Q: What is the target, and where does the binder sit on it?

A: It is a putative bacterial pterin-4-alpha-carbinolamine dehydratase, or possibly one domain of it. The site is a largely helical surface with a hydrophobic middle and charged edges.

Q: The target sequence is MTYDKLDESGIAQELETVDGWAIEGGALTKQFGFERYKDGLVFAGAVGFAADELNHHPDLFVGYGKVRVSMVTHDAGGGLTAFDFELARRIDRLGK

The starting design, a 91-residue minibinder, is GKKIIEVSINVFRIGDSIPLVIVLFMDSSGNIILMPKDLAEIFLGEKIKIDKSIRKTADEIVEVLKKKGYKILSSEIKETENRVSADLIIE

Co-folded model of the target and the binder:
């Protein structure tokens, strides 16, 4: 994987590898729903530790029964890179 | 001190990496502490053996809890392809 900013076609191709993610305000974003508040807390924690493993960190919003995950690559001028999509793929597996 | 009344064990498969372990502890005052494997090992004073099977990893953590004196009143275990969660009620 590289830190190079993806262009529109690269983003379109990468979006095919993830489920239910969208670009909102330039950030790769998805909201996950949970029946119990503690399930959201565990999920957010797991995302945080997965992010540390990849050395790539999202913003997390933990609400009642929901967690919103949002990420960009700041070192790519706020664009998206392969690291954003690799983290998203790993996060999708946590939510399965 | 407050005693632990609930433990939630969560083991995640993330690709080909070793499993990610998160243990949630809740005490009788409702305080919640989320610990990754390394912190849980320090807190429990015992190593947690990681198996490629996420179910075996979760079962091992249950055995560590029993070894450390946790009396499990009930358990609910859910297993999917990439996750095992075990919710334990502690005496």
């Amino acid at each position: 994987m590289t830190y190079d900013k993806l262009d529109e076609s690269g983003i379109a191709q990468e979006l095919e590898t993830v489920d239910g993610w969208a670009i909102e305000g330039g950030a790769l974003t998805k909201q996950f729903g949970f029946e119990r508040y503690k399930d959201g807390l565990v999920f957010a924690g797991a995302v945080g530790f997965a992010a540390d493993e990849l050395n790539h960190h999202p913003d997390l919003f933990v609400g009642y029964g929901k967690v919103r995950v949002s990420m960009v690559t700041h070192d790519a001028g706020g664009g998206l890179t392969a690291f954003d999509f690799e983290l998203a793929r790993r996060i999708d597996r946590l939510g399965k | 001190g407050k005693k632990i009344i609930e433990v939630s064990i969560n083991v995640f498969r993330i690709g080909d990496s070793i499993p990610l372990v998160i243990v949630l502890f809740m005490d009788s005052s409702g305080n919640i502490i989320l610990m990754p494997k390394d912190l849980a090992e320090i807190f429990l004073g015992e190593k947690i053996k990681i198996d490629k099977s996420i179910r075996k990893t979760a079962d091992e953590i249950v055995e560590v809890l029993k070894k450390k004196g946790y009396k499990i009143l009930s358990s609910e275990i859910k297993e999917t392809e990439n996750r095992v969660s075990a919710d334990l009620i502690i005496e």

How do the two meet?

A: The binder's strands and loops cover the target's L41, V42, G45, A46, F49 and L94. Around that patch, the binder forms salt bridges with the target's R36, K38 and K96. All structures and effects on binding here are a prediction model's presumably reasonable guesses, and none is measured.

Q: Each mutant is built on the best design so far, the incumbent, and compared with it. What does L20F/L24R do?

A: Both leucines are on the binder's second strand, L20 against the target's A46 and F49, and L24 against its V42. Predicted affinity falls, and the complex has no reliable arrangement. Extra bulk or a charge beside the hydrophobic patch could be responsible, but the two cannot be separated.

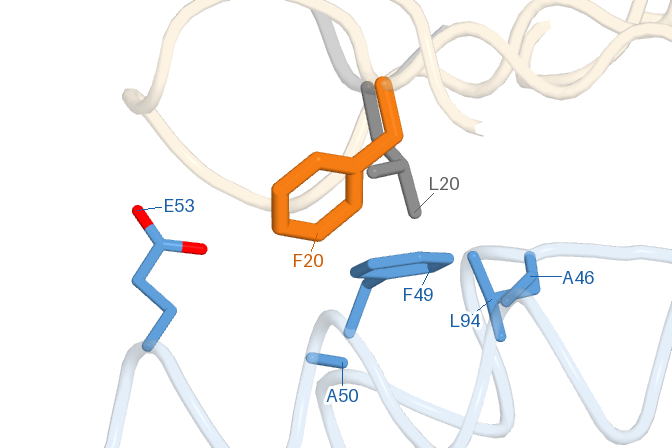
L20F near the target's A46, F49, A50, E53 and L94, with the old side chain gray, the new one orange and target residues blue. Throughout, dashed lines are the polar contacts of just the one model drawn; the description keeps to bonds found in a majority of the models.

Q: How about G15E/P36G?

A: These are loop positions, where G15 grazes the target's R93 and P36 rests on its F49. The pair is favored by the calculation and becomes the incumbent. E15 forms a salt bridge with R93, while G36 only brushes F49. The binder's I22 gains the target's V42 and its N82 makes a backbone hydrogen bond with the target's K96, though its I14 leaves L94. The new charge pair is a plausible cause, but neither substitution is tested alone.

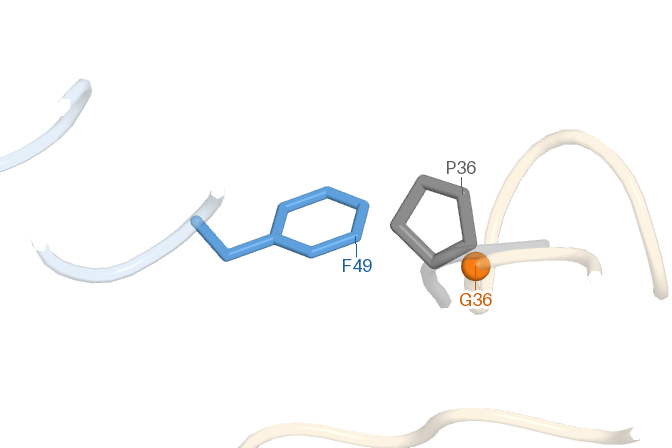
P36G beside the target's F49.

Q: And I32L?

A: I32, on the third strand, now only skims the target's L41. Predicted affinity is about the same, so the incumbent stays. Leucine sits more fully against L41, but the binder's N82 loses its backbone bond to the target's K96, and the two effects may cancel.

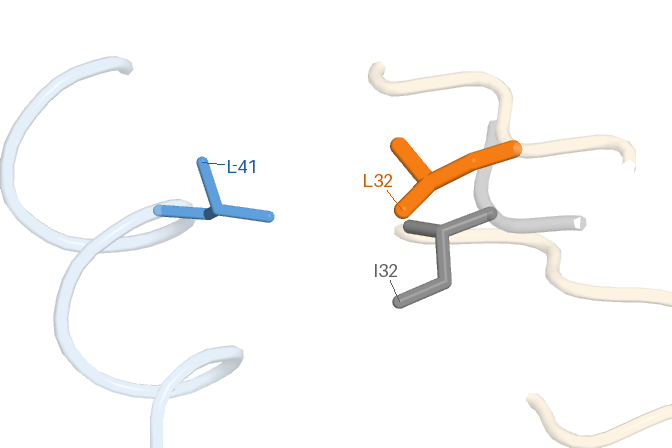
I32L beside the target's L41.

Q: What happens with I22R/I32V?

A: I22 lies mid-interface on the target's V42, A46 and F49, while I32 has its light contact with L41. The mutant is predicted to bind far worse, with no dependable placement. Burying arginine among nonpolar residues is the likelier problem, although the shorter valine may contribute.

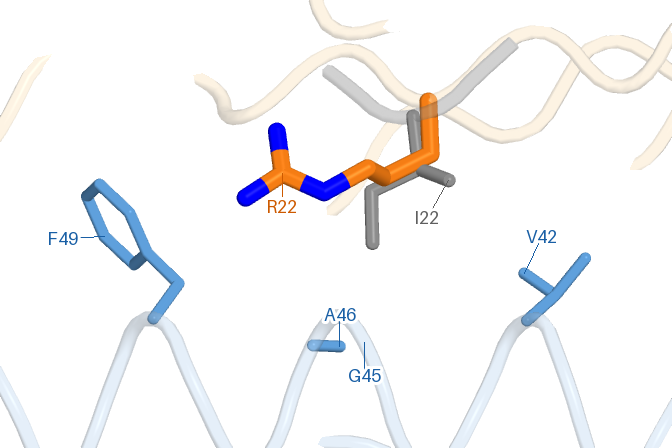
I22R among the target's V42, G45, A46 and F49.

Q: What of R83N/D87Y?

A: On the fifth strand, R83 grazes the target's V42 and D87 forms a salt bridge with its R36. Predicted affinity decreases sharply, and the binding arrangement becomes uncertain. Tyrosine cannot supply a negative charge for R36, which may explain part of the loss.

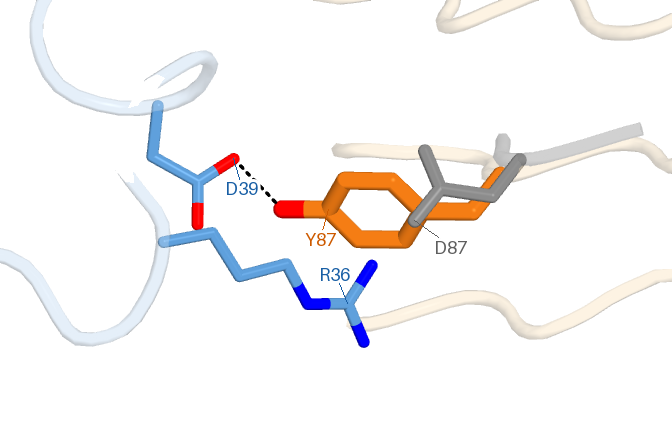
D87Y near the target's R36 and D39.

Q: How does F12L/L24M fare?

A: F12, on the first strand, spans the target's V42, A46 and L94, and L24 lies against its K38 and V42. This is a much poorer predicted binder, and the model cannot place it with confidence. Both replacements are hydrophobic, which suggests that size and shape matter too.

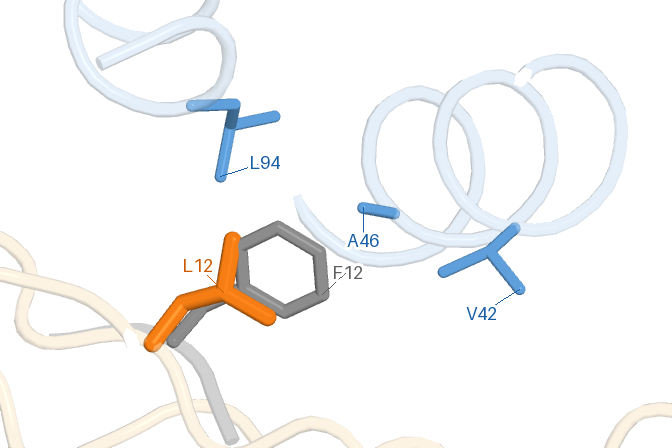
F12L with the target's V42, A46 and L94.

Q: And E6P/I32L?

A: E6, also on the first strand, pairs with the target's K38, and I32 skims its L41. The calculation disfavors the mutant. Neither new residue keeps a lasting target contact. Since I32L alone is neutral, suspicion falls on proline, which removes the salt bridge and lacks the backbone NH that strands use to pair.

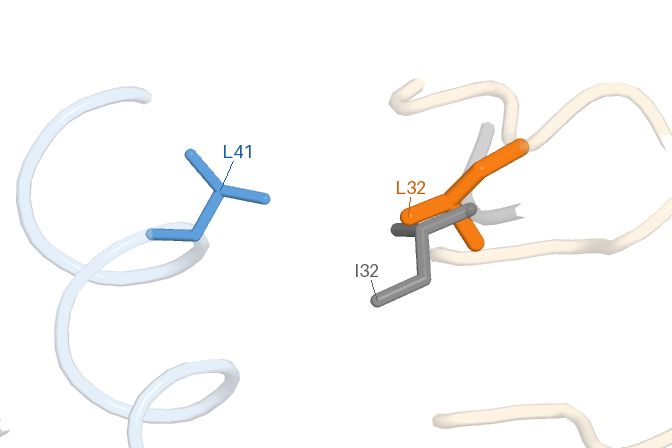
I32L, from E6P/I32L, beside the target's L41.

Q: What does N10Q do?

A: N10 sits on the first strand against the target's V42. Predicted affinity falls steeply, and no trustworthy complex emerges. Glutamine keeps the amide and adds just one methylene, so the space beside V42 may be too tight for it.

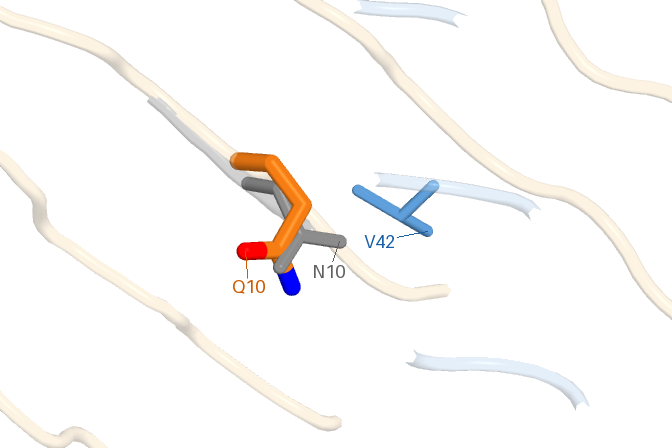
N10Q beside the target's V42.

Q: How about L24K?

A: L24 rests on the target's K38 and V42. Lysine is strongly disfavored by the calculation, which finds no convincing way to seat the binder. A positive charge next to K38, replacing a branched hydrophobic group, is probably a poor match. That would also fit the earlier mutant carrying L24R.

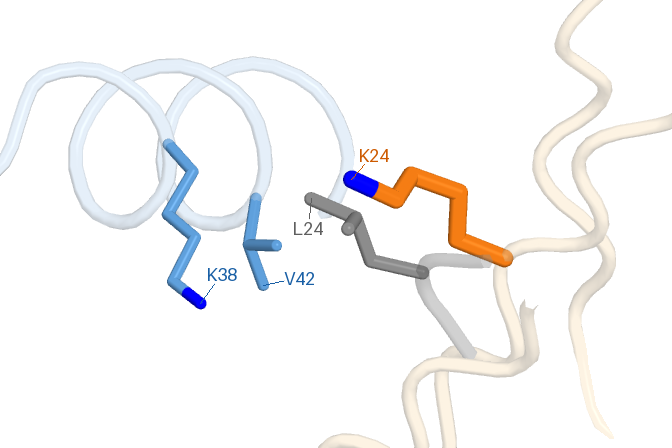
L24K with the target's K38 and V42.

Q: What about L20M/I22F?

A: Both residues touch the target's A46 and F49, and I22 also reaches its V42. The mutant is predicted to bind worse. M20 keeps the leucine's partners, while F22 covers G45, A46 and F49 but not V42. The binder's L24 also leaves V42, and its L34 leaves the target's L41. The larger ring may prop the sheet away from the helix, though methionine could share the blame.

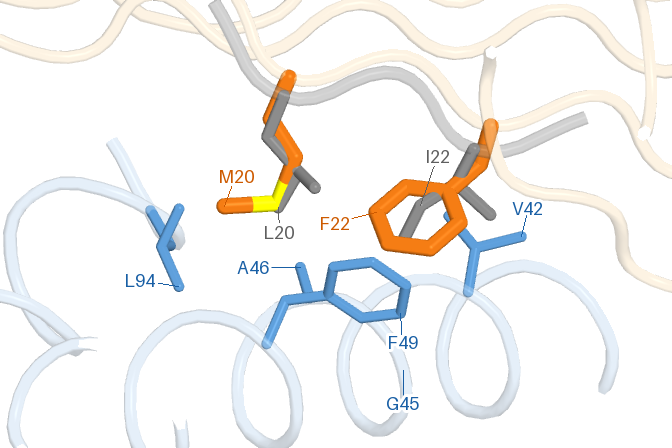
I22F and L20M with the target's V42, G45, A46, F49 and L94.

Q: And E6Y/E81D?

A: E6 has its salt bridge with the target's K38, and E81, in a loop, makes a backbone hydrogen bond with its K96. Predicted affinity decreases greatly, leaving the binder's position unresolved. As with proline, position 6 loses its negative charge, a plausible cause, but the shortened acid at 81 may also matter.

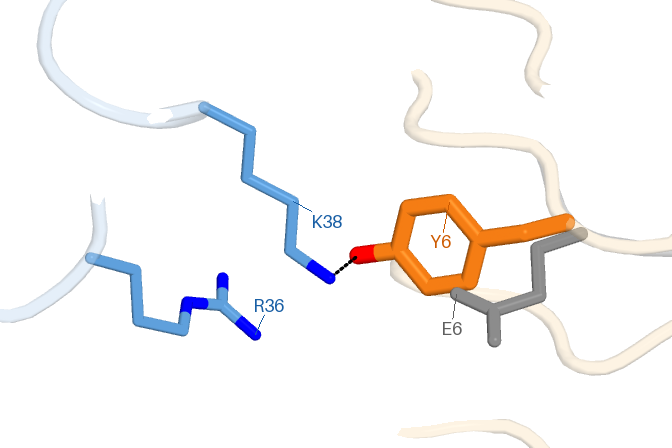
E6Y near the target's R36 and K38.

Q: What does D87R do?

A: D87 is the partner of the target's R36. The mutant is a poorer predicted binder. R87 puts a positive charge close to R36, and attraction turning to repulsion presumably outweighs the binder's I32 settling onto the target's L41.

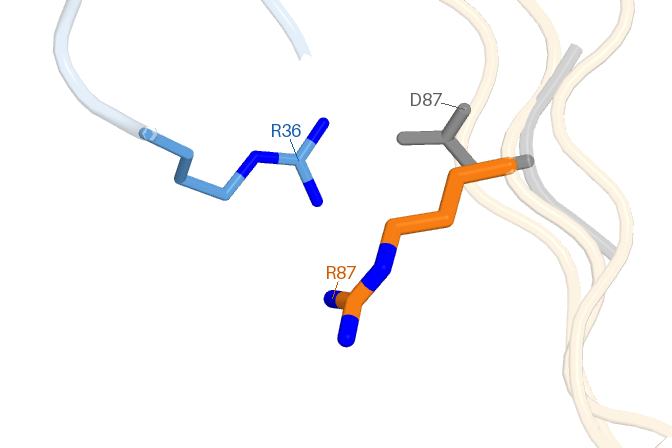
D87R beside the target's R36.

Q: How does T80Q compare?

A: T80, on the fourth strand, hydrogen-bonds to the backbone of the target's K96. Predicted affinity is essentially unchanged, and threonine stays. Glutamine leans against K96 instead, so this edge seems to accept either kind of contact.

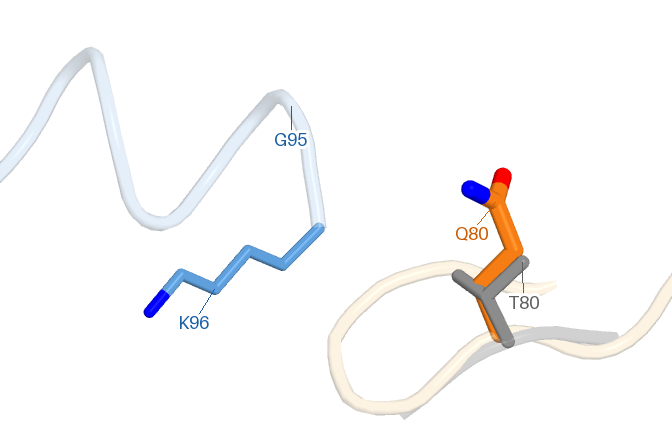
T80Q near the target's G95 and K96.

Q: What about F12L by itself?

A: The F12 ring covers the target's V42, A46 and L94. Predicted affinity falls. Leucine only grazes L94, and the binder's T80 and N82 lose their hydrogen bonds to the target's K96 backbone, although its I32 gains on L41. Leucine is probably too small to fill the space. The loss is milder than with F12L/L24M, so methionine at 24 appears to add a cost.

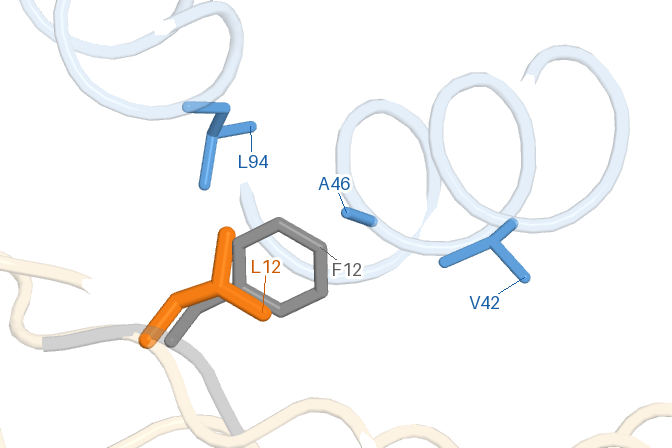
F12L alone, with the target's V42, A46 and L94.

Q: And L20K/M35A?

A: L20 lies on the target's A46 and F49, while M35, on the third strand, has no persistent target contact. Predicted affinity rises, and both substitutions join the incumbent. K20 keeps F49 but leaves A46, and A35 stays clear of the target. The binder's I14 now reaches the target's F49, A50 and L94, while its F12 gives up L94. Lysine's flexible carbon chain may cover F49 while making room for I14, but the gain belongs to the pair.

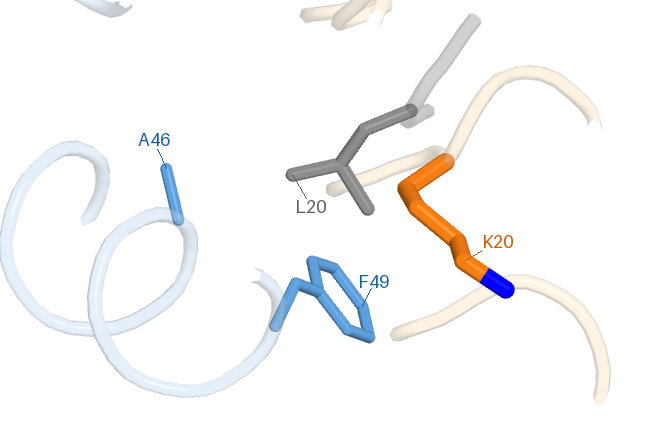
L20K with the target's A46 and F49.

Q: What does L34I do?

A: L34, on the third strand, touches the target's L41 and V42. The mutant is predicted to bind better and takes over as incumbent. I34 keeps only L41, and the binder's E81 loses its backbone bond to the target's K96, so the contacts do not explain the gain. Isoleucine's preference for strands may help.

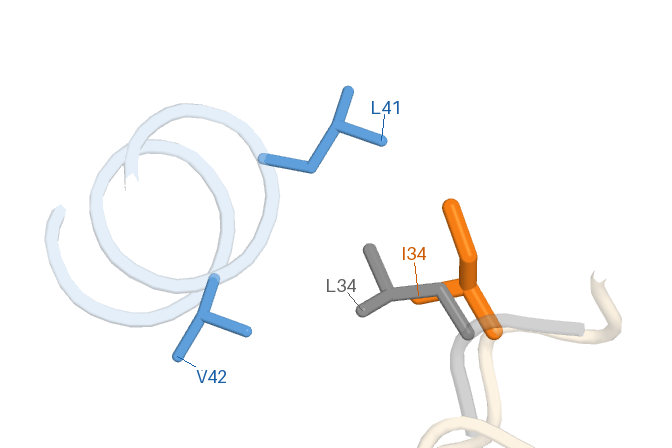
L34I with the target's L41 and V42.

Q: How about M26Q?

A: M26, on the second strand, makes no sustained contact with the target. Predicted affinity increases, and glutamine is kept. Q26 lightly touches the target's K38, while the binder's L24 slips off V42. A polar amide may suit this charged edge better than methionine, though so light a contact is thin evidence.

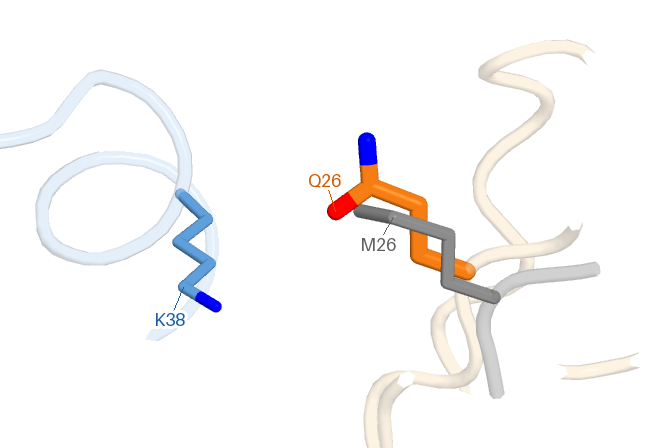
M26Q beside the target's K38.

Q: Which design is best overall?

A: The one carrying G15E/L20K/M26Q/L34I/M35A/P36G. It is predicted to bind far better than the start, and its interface is modelled with confidence.

Its sequence is GKKIIEVSINVFRIEDSIPKVIVLFQDSSGNIIIAGKDLAEIFLGEKIKIDKSIRKTADEIVEVLKKKGYKILSSEIKETENRVSADLIIE

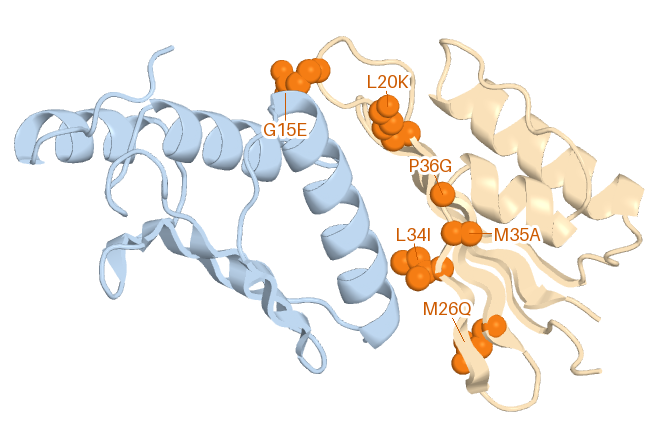
The whole final complex, with the target pale blue, the binder pale orange and side chains that differ from the start as orange spheres.

Q: So what does this target want from a binder?

A: The predictions favor a closely fitted, mostly hydrophobic center. On the binder, that means a large ring at F12 and a compact branched residue at I22, over the target's V42 and A46, and the short N10 beside V42. I14 covers the target's F49, A50 and L94, I34 meets its L41, and L24 lies along its K38.

Around the edge, they favor acids facing the target's basic residues: E6 with K38, D87 with R36 and E15 with R93, even though E15 also lies near the target's E86. The binder's T80 and N82 hydrogen-bond to the target's backbone at G95 and K96. Glutamine is favored at binder position 26, and lysine at 20 when paired with alanine at 35, while positions 32 and 80 allow some variation.

The predictions argue against a positive charge at binder position 24 or 87, a smaller residue at 12 and a longer one at 10. On evidence from paired substitutions only, they also discourage arginine or phenylalanine at 22 and giving up the acid at 6.